# Side-chain substitutions in a minibinder against a UpxY antiterminator

The target is a UpxY family transcription antiterminator from Bacteroidia: MPHKWYAIYTRSRYEKRVEKFLREKEVEVYLPLMRVFRRWSDRMKRVEVPLFNSYLFVRTHPSDQRHYYNILQTPGVVRFITFEGQPVPVPDHQIDALQRLSAEGYDLEPADKPLTPGTPVEIKQGPLKGIRGEVLSAGTNKFLIIQIDSLDKSIQVKIPPALVEPTKEV

The starting design is an 86-residue minibinder: QVELTRDDVRAILEELGFADDLDEFLDLNEDSDDEEARQDAMYVDFFLQDEVQDWLIEERGYSEAEADAIIDSFFAVLMEMRRARQ

Backbone model:
Amino acid sequence: MPHKWYAIYTRSRYEKRVEKFLREKEVEVYLPLMRVFRRWSDRMKRVEVPLFNSYLFVRTHPSDQRHYYNILQTPGVVRFITFEGQPVPVPDHQIDALQRLSAEGYDLEPADKPLTPGTPVEIKQGPLKGIRGEVLSAGTNKFLIIQIDSLDKSIQVKIPPALVEPTKEV
Amino acid sequence: QVELTRDDVRAILEELGFADDLDEFLDLNEDSDDEEARQDAMYVDFFLQDEVQDWLIEERGYSEAEADAIIDSFFAVLMEMRRARQ
Repeated sequence: MPHKWYAIYTRSRYEKRVEKFLREKEVEVYLPLMRVFRRWSDRMKRVEVPLFNSYLFVRTHPSDQRHYYNILQTPGVVRFITFEGQPVPVPDHQIDALQRLSAEGYDLEPADKPLTPGTPVEIKQGPLKGIRGEVLSAGTNKFLIIQIDSLDKSIQVKIPPALVEPTKEV
Repeated sequence: QVELTRDDVRAILEELGFADDLDEFLDLNEDSDDEEARQDAMYVDFFLQDEVQDWLIEERGYSEAEADAIIDSFFAVLMEMRRARQ
């Protein structure tokens, strides 16, 4: 069976260490981070924190039992995220989009699920070409929304308005 | 195996340049009913995790495995110190 992206749940505050341990085992892993700014003793510090507390993503398959259980045995891993007892895959294009947005320096933020659907869009040029999502506008700002329905989680990214064009399909 | 004391935690924070922030870091409440207060504790903890790890490896010469064990003890003690302050 081909490997897919799955979410795992970790001990609180162990996300970065779990990512490191998994990479050392050559497991393909992605921990989405966000940047926050805090001030301590008159110093401004940039802190990278997990986008979703206690969650990160691994590429595996439950049928690849040695690989799958090797992930579960990693210190700080609690469980795979399941629905009705089965691990739930995350679509590859959603993980790809998050990785590419992060690599290009965009700030990912958690978002509430929007009450109404945004405008379907696609990025038509540059290193983010082909990424699709929904856009919500707030004043002069546009936010690209990526919904990972299997986890009931949404991510927003502030984007330049010129980067996206409406599309008929997401 | 690694068991830091409360004095060890204070000394580490002071060595990292956070003597003036010590009370702020100790007064955090990860179990607060206030979401913003919980978030502040989380952000400080991720910040300290990175700072203590870098210091242990780069300045003190520990391996990554040794640093991980010290960090576990550091946070266990820090959480105890916070709970004692309520």

The site on the target spans a helix running through Tyr14 to Glu24, strands carrying Val36, Arg38, Trp40 and Val49, and loop residues including Arg13 and Asn53. The binder meets it mainly with helices 2, 3 and 4. All structures and binding effects described here are computed predictions, and none is an experimental finding.

## The Trp40 region and the Arg13 loop

Round 1 introduces D21Q, and the binder is predicted to bind like the starting design. Asp21, in helix 2, rests against target Trp40 and hydrogen-bonds to target Ser41, whereas the longer glutamine only grazes them. The binder's Glu24 picks up similar contacts, which may compensate. Asp21 stays.

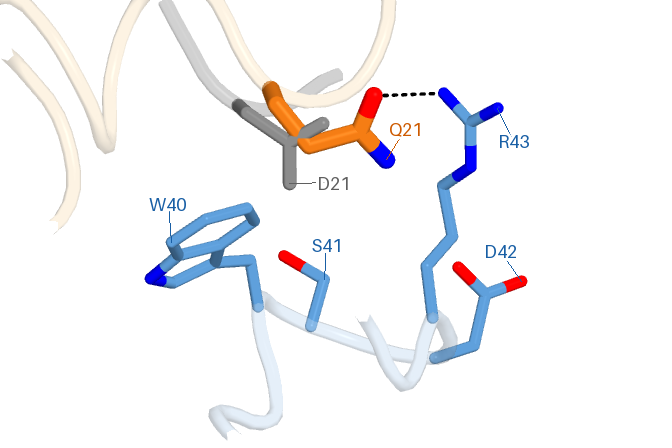
D21Q beside target Trp40, Ser41, Asp42 and Arg43, with the old side chain gray, the new one orange and target residues blue. Each close-up shows one of several predicted models, with close polar atoms joined by dashes; the text counts only contacts that most of the models share.

In round 2, the binder bearing Y43D/D72E underperforms the starting design in the prediction, and both substitutions are dropped. Tyr43, in helix 3, lies against target Val36, Arg38 and Val49, while Asp72, in helix 4, bonds to target Tyr14 and Arg17. The variant cannot be placed reliably on the target. A carboxylate facing valines is a plausible cause, but the two effects cannot be separated.

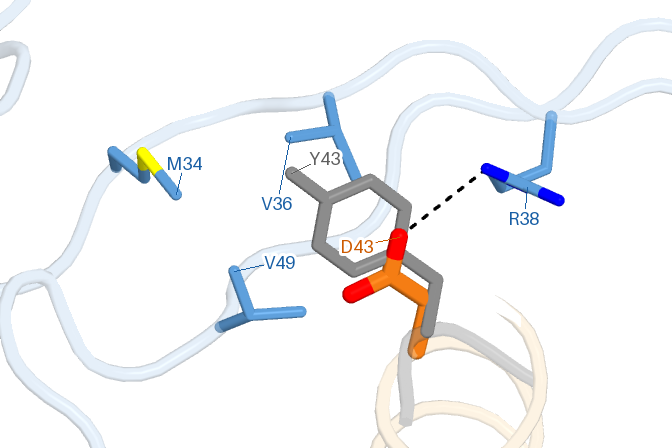
Y43D with target Met34, Val36, Arg38 and Val49.

With Q39D/D45W in round 3, predicted affinity falls sharply, and the pair is discarded. In helix 3, Gln39 hardly reaches target Arg38, while Asp45 forms a salt bridge with target Arg13. Tryptophan would replace that charge with bulk, but the variant has no dependable modelled position, and either substitution could be responsible.

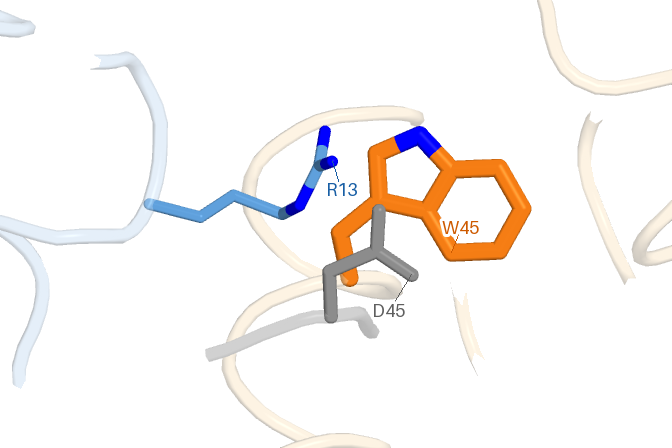
D45W with target Arg13.

Carrying E30Y, the round 4 binder is expected to bind far worse than the starting design. Glu30 sits in a binder loop and only brushes target Arg13. The variant's placement is uncertain, and so slight an original contact does not explain the loss. Glu30 is retained.

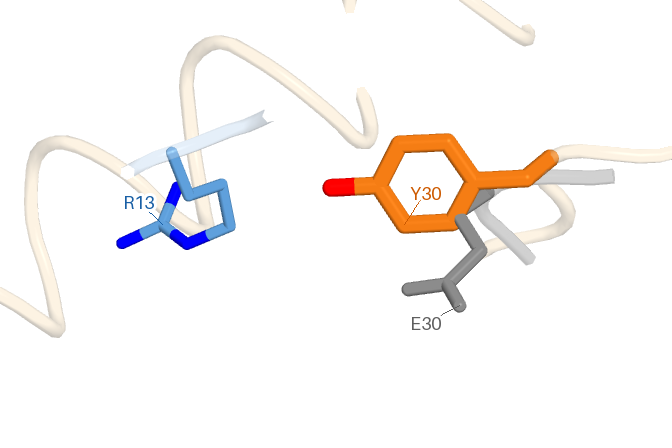
E30Y with target Arg13.

Round 5 tests M42I, which performs like the starting design in the model. Met42, in helix 3, leans on target Asn53, and the shorter, branched isoleucine scarcely reaches it. This contact appears to contribute little, and the substitution is not kept.

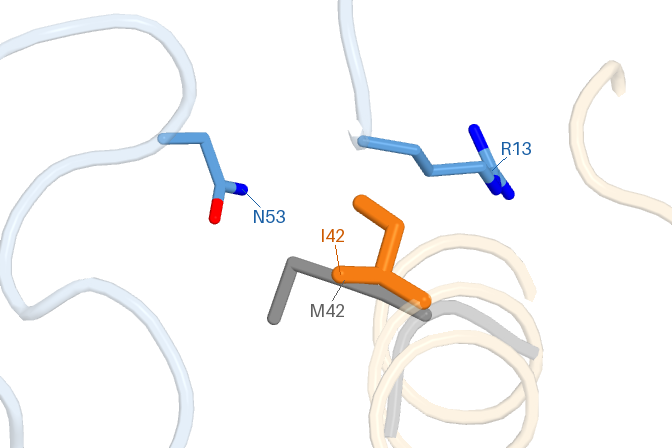
M42I with target Arg13 and Asn53.

With F18L in round 6, computed affinity stays about where it was. Phe18, in helix 2, lies against target Arg43, which leucine touches only lightly. Other contacts shift in both directions: binder Tyr43 reaches target Met34, while binder Asp45 loses its salt bridge to target Arg13. The starting design remains the best design so far.

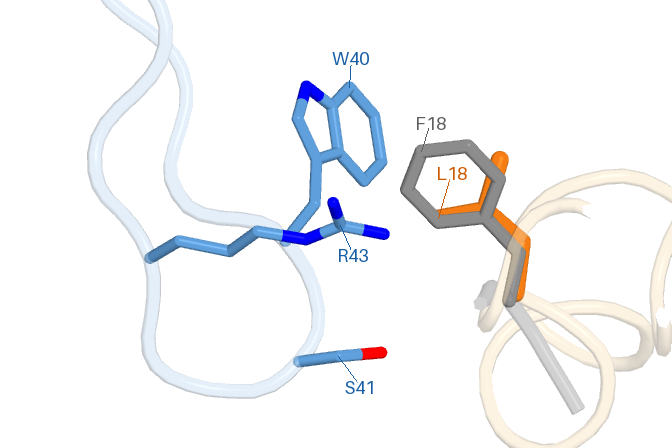
F18L with target Trp40, Ser41 and Arg43.

## The target helix and its neighbors

Carrying F46Y, the round 7 binder is predicted to bind far better and becomes the best design so far. Phe46, in helix 3, sits among target Arg13, Glu15, Lys16, Val49 and Pro50. Tyrosine keeps this packing, except against Lys16, and adds a hydrogen bond to Glu15. The hydroxyl probably suits a pocket that combines nonpolar surface with a carboxylate. Binder Asp68 also gains a salt bridge to target Arg17, while binder Asp45 loses its bridge to target Arg13.

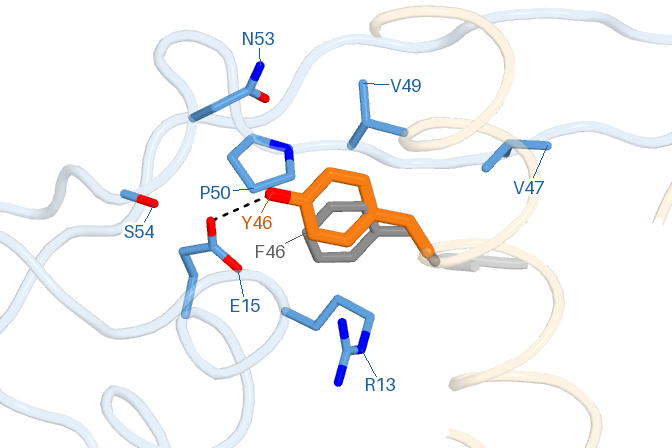
F46Y among target Arg13, Glu15, Val49, Pro50 and Asn53.

In round 8, the binder bearing D68F outperforms the best design so far in the prediction, and the substitution is carried forward. Asp68, in helix 4, forms salt bridges with target Arg17 and Lys20. Phenylalanine gives these up and packs against target Arg17 and Phe21. Covering the aromatic ring and the arginine side chain seems to be worth more here than exposed charge pairs.

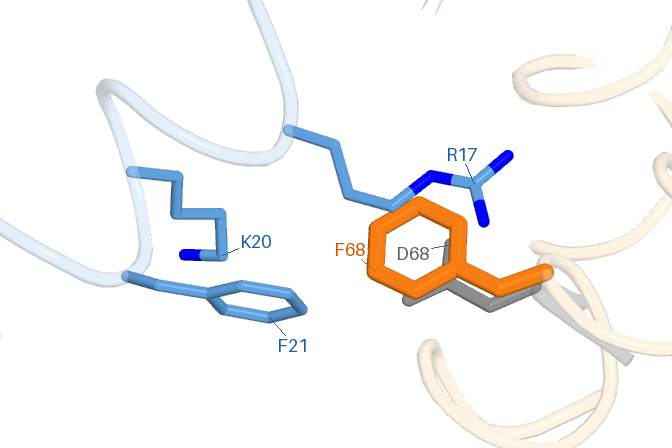
D68F with target Arg17, Lys20 and Phe21.

With M42Q/D50W in round 9, modelled affinity drops steeply, and neither substitution is kept. Gln42 adds a hydrogen bond to target Asn53. Trp50, also in helix 3, still touches target Lys16 but cannot form the salt bridge that Asp50 makes, and binder Gln49 loses its hydrogen bond to the backbone of target Arg13. Since position 42 tolerates isoleucine, D50W is the likelier cause, though it is not tested alone.

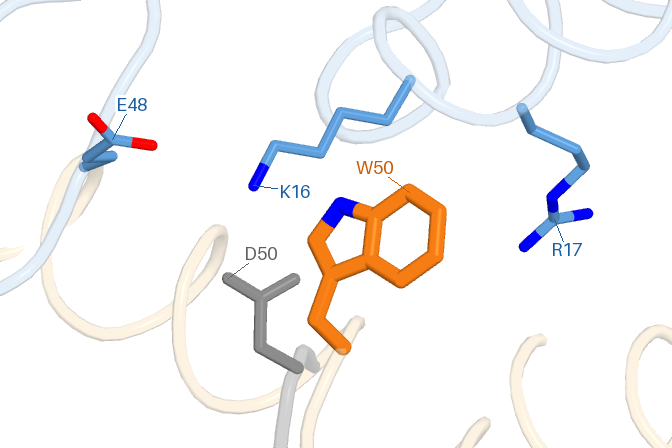
D50W with target Lys16, Arg17 and Glu48.

Carrying Q49T, the round 10 binder is expected to bind like the best design so far. Gln49, in helix 3, packs against target Arg13 and bonds to its backbone, while the shorter threonine makes only glancing contact. These interactions appear dispensable, and the substitution is not adopted in this round.

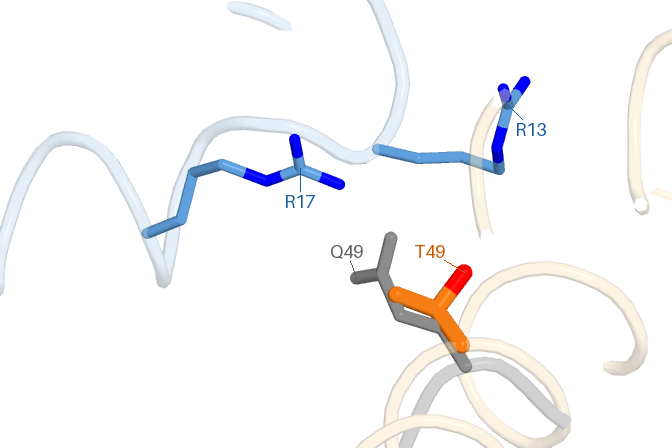
Q49T with target Arg13 and Arg17.

The round 11 binder, bearing E64D, performs like the best design so far in the model. In helix 4, either acid forms a salt bridge with target Lys20 and lies near the like charge of target Glu24. Shortening the side chain apparently leaves this balance intact, so Glu64 stays.

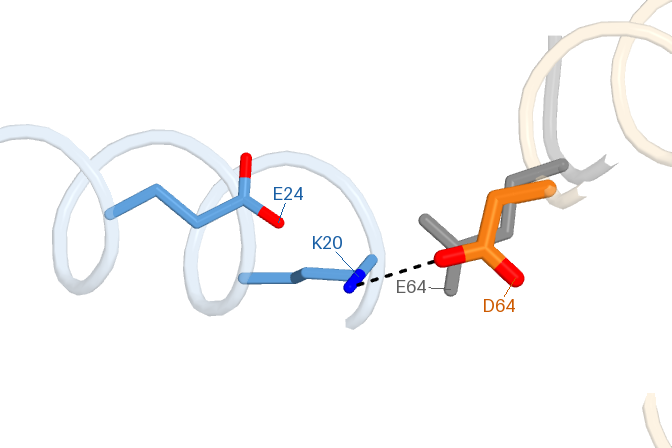
E64D with target Lys20 and Glu24.

## The target strands and the Arg17 surface

With D40E/Q49T in round 12, predicted affinity rises, and both substitutions are carried forward. In the preceding best design, Asp40 of helix 3 barely reaches target Arg38. Glutamate, one methylene longer, forms a salt bridge with it, while Thr49 again gives up most contact with target Arg13. Because Q49T alone is neutral in the same background, the gain probably comes from D40E, although the two may cooperate.

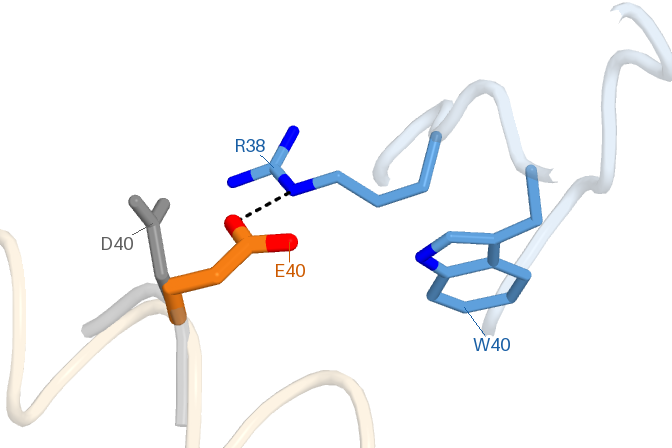
D40E with target Arg38 and Trp40.

Carrying F68G, the round 13 binder is predicted to bind worse than the best design so far, and Phe68 stays. Glycine makes a backbone hydrogen bond to target Arg17 but loses the packing against that residue and target Phe21. Both aspartate and glycine thus fare worse than phenylalanine, which suggests that the position needs a large nonpolar surface. Glycine may also weaken helix 4.

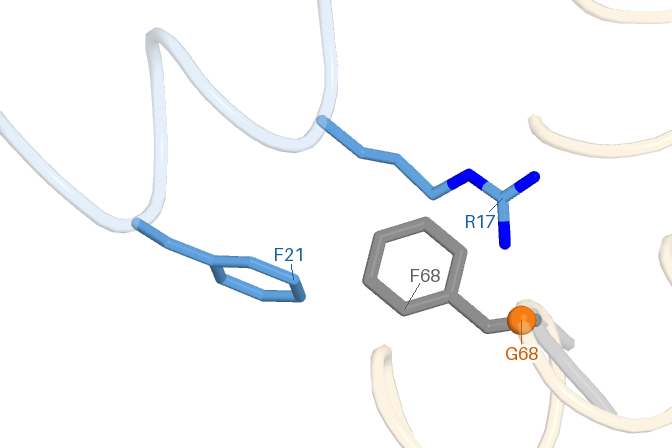
F68G with target Arg17 and Phe21.

In round 14, the binder bearing I71T underperforms the best design so far by a wide predicted margin and is set aside. Ile71, in helix 4, only skims target Arg17, and threonine only skims target Tyr14. However, binder Phe68 and Asp72 lose their packing and salt bridge, respectively, with Arg17. The isoleucine may therefore act indirectly, holding its neighbors in position.

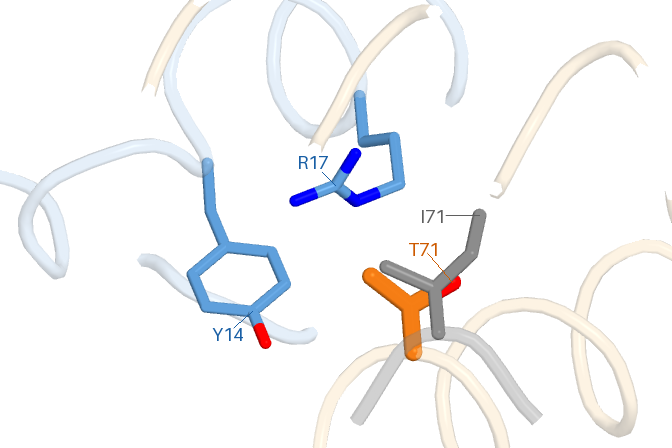
I71T with target Tyr14 and Arg17.

With Y43I in round 15, computed affinity is essentially unchanged, and Tyr43 is retained. Tyrosine covers target Met34, Val36, Arg38 and Val49, while isoleucine reaches only Val36 and Arg38. A smaller nonpolar side chain appears sufficient, consistent with the possibility that aspartate in round 2 is too polar for this patch.

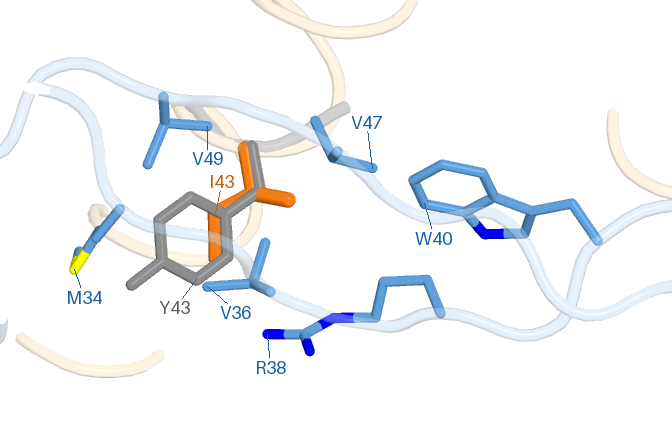
Y43I with target Met34, Val36, Arg38 and Val49.

Carrying F47Y/E64G, the round 16 binder is expected to bind far worse than the best design so far, and the pair is rejected. Tyr47, in helix 3, keeps the phenylalanine's packing against target Trp40, Lys45 and Val47 and adds a hydrogen bond to Lys45. Gly64 loses the salt bridge to target Lys20 and may loosen helix 4, where Asp72 also loses its bridge to target Arg17. The added hydrogen bond does not offset the losses, and neither substitution can be singled out.

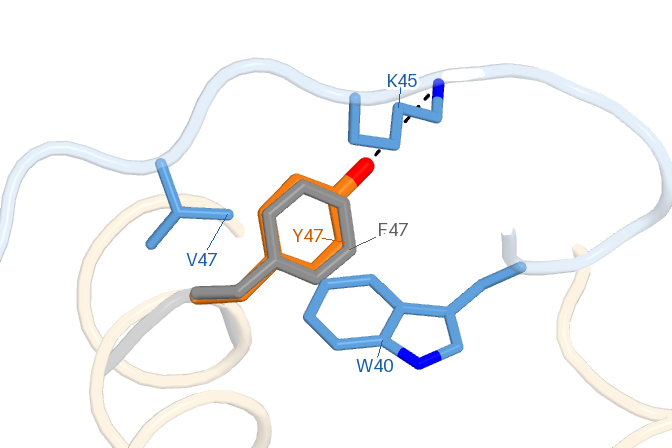
F47Y with target Trp40, Lys45 and Val47.

## The interface as a whole

The best design overall carries D40E/F46Y/Q49T/D68F and is predicted to bind far better than the starting design, with a confidently modelled interface.

Its sequence is: QVELTRDDVRAILEELGFADDLDEFLDLNEDSDDEEARQEAMYVDYFLTDEVQDWLIEERGYSEAEAFAIIDSFFAVLMEMRRARQ

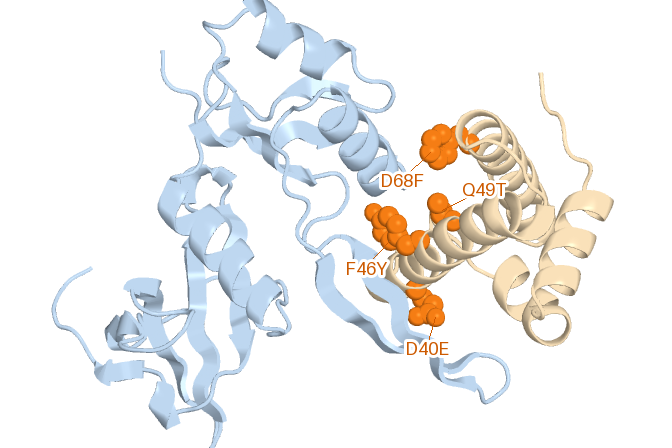
The final complex, with the target pale blue, the binder pale orange and the side chains that differ from the start as orange spheres.

The predictions favor two aromatic anchors on the binder. Tyr46 packs against target Arg13, Val49 and Pro50 and, in the final model, hydrogen-bonds to target Glu15 and Asn53. Phe68 covers target Arg17 and Phe21, supported, it seems, by binder Ile71. Along the target strands, the model places binder Phe25, Val44 and Phe47 against Trp40, and either tyrosine or isoleucine serves at binder position 43.

Around this packing, the favored design pairs acids with the target's basic residues: binder Glu40 with Arg38, Asp50 with Lys16, Glu64 with Lys20 and Asp72 with Arg17. Glutamate appears preferable at position 40, while either acid works at 64. Binder positions 18, 21, 42 and 49 tolerate the single substitutions tried.

The predictions disfavor aspartate or glycine at binder position 68, threonine at 71 and tyrosine at 30, even though the original residues at 30 and 71 hardly touch the target. Replacing interface acids with tryptophan or glycine, or placing aspartate at 43, also looks risky, although that evidence comes only from paired substitutions.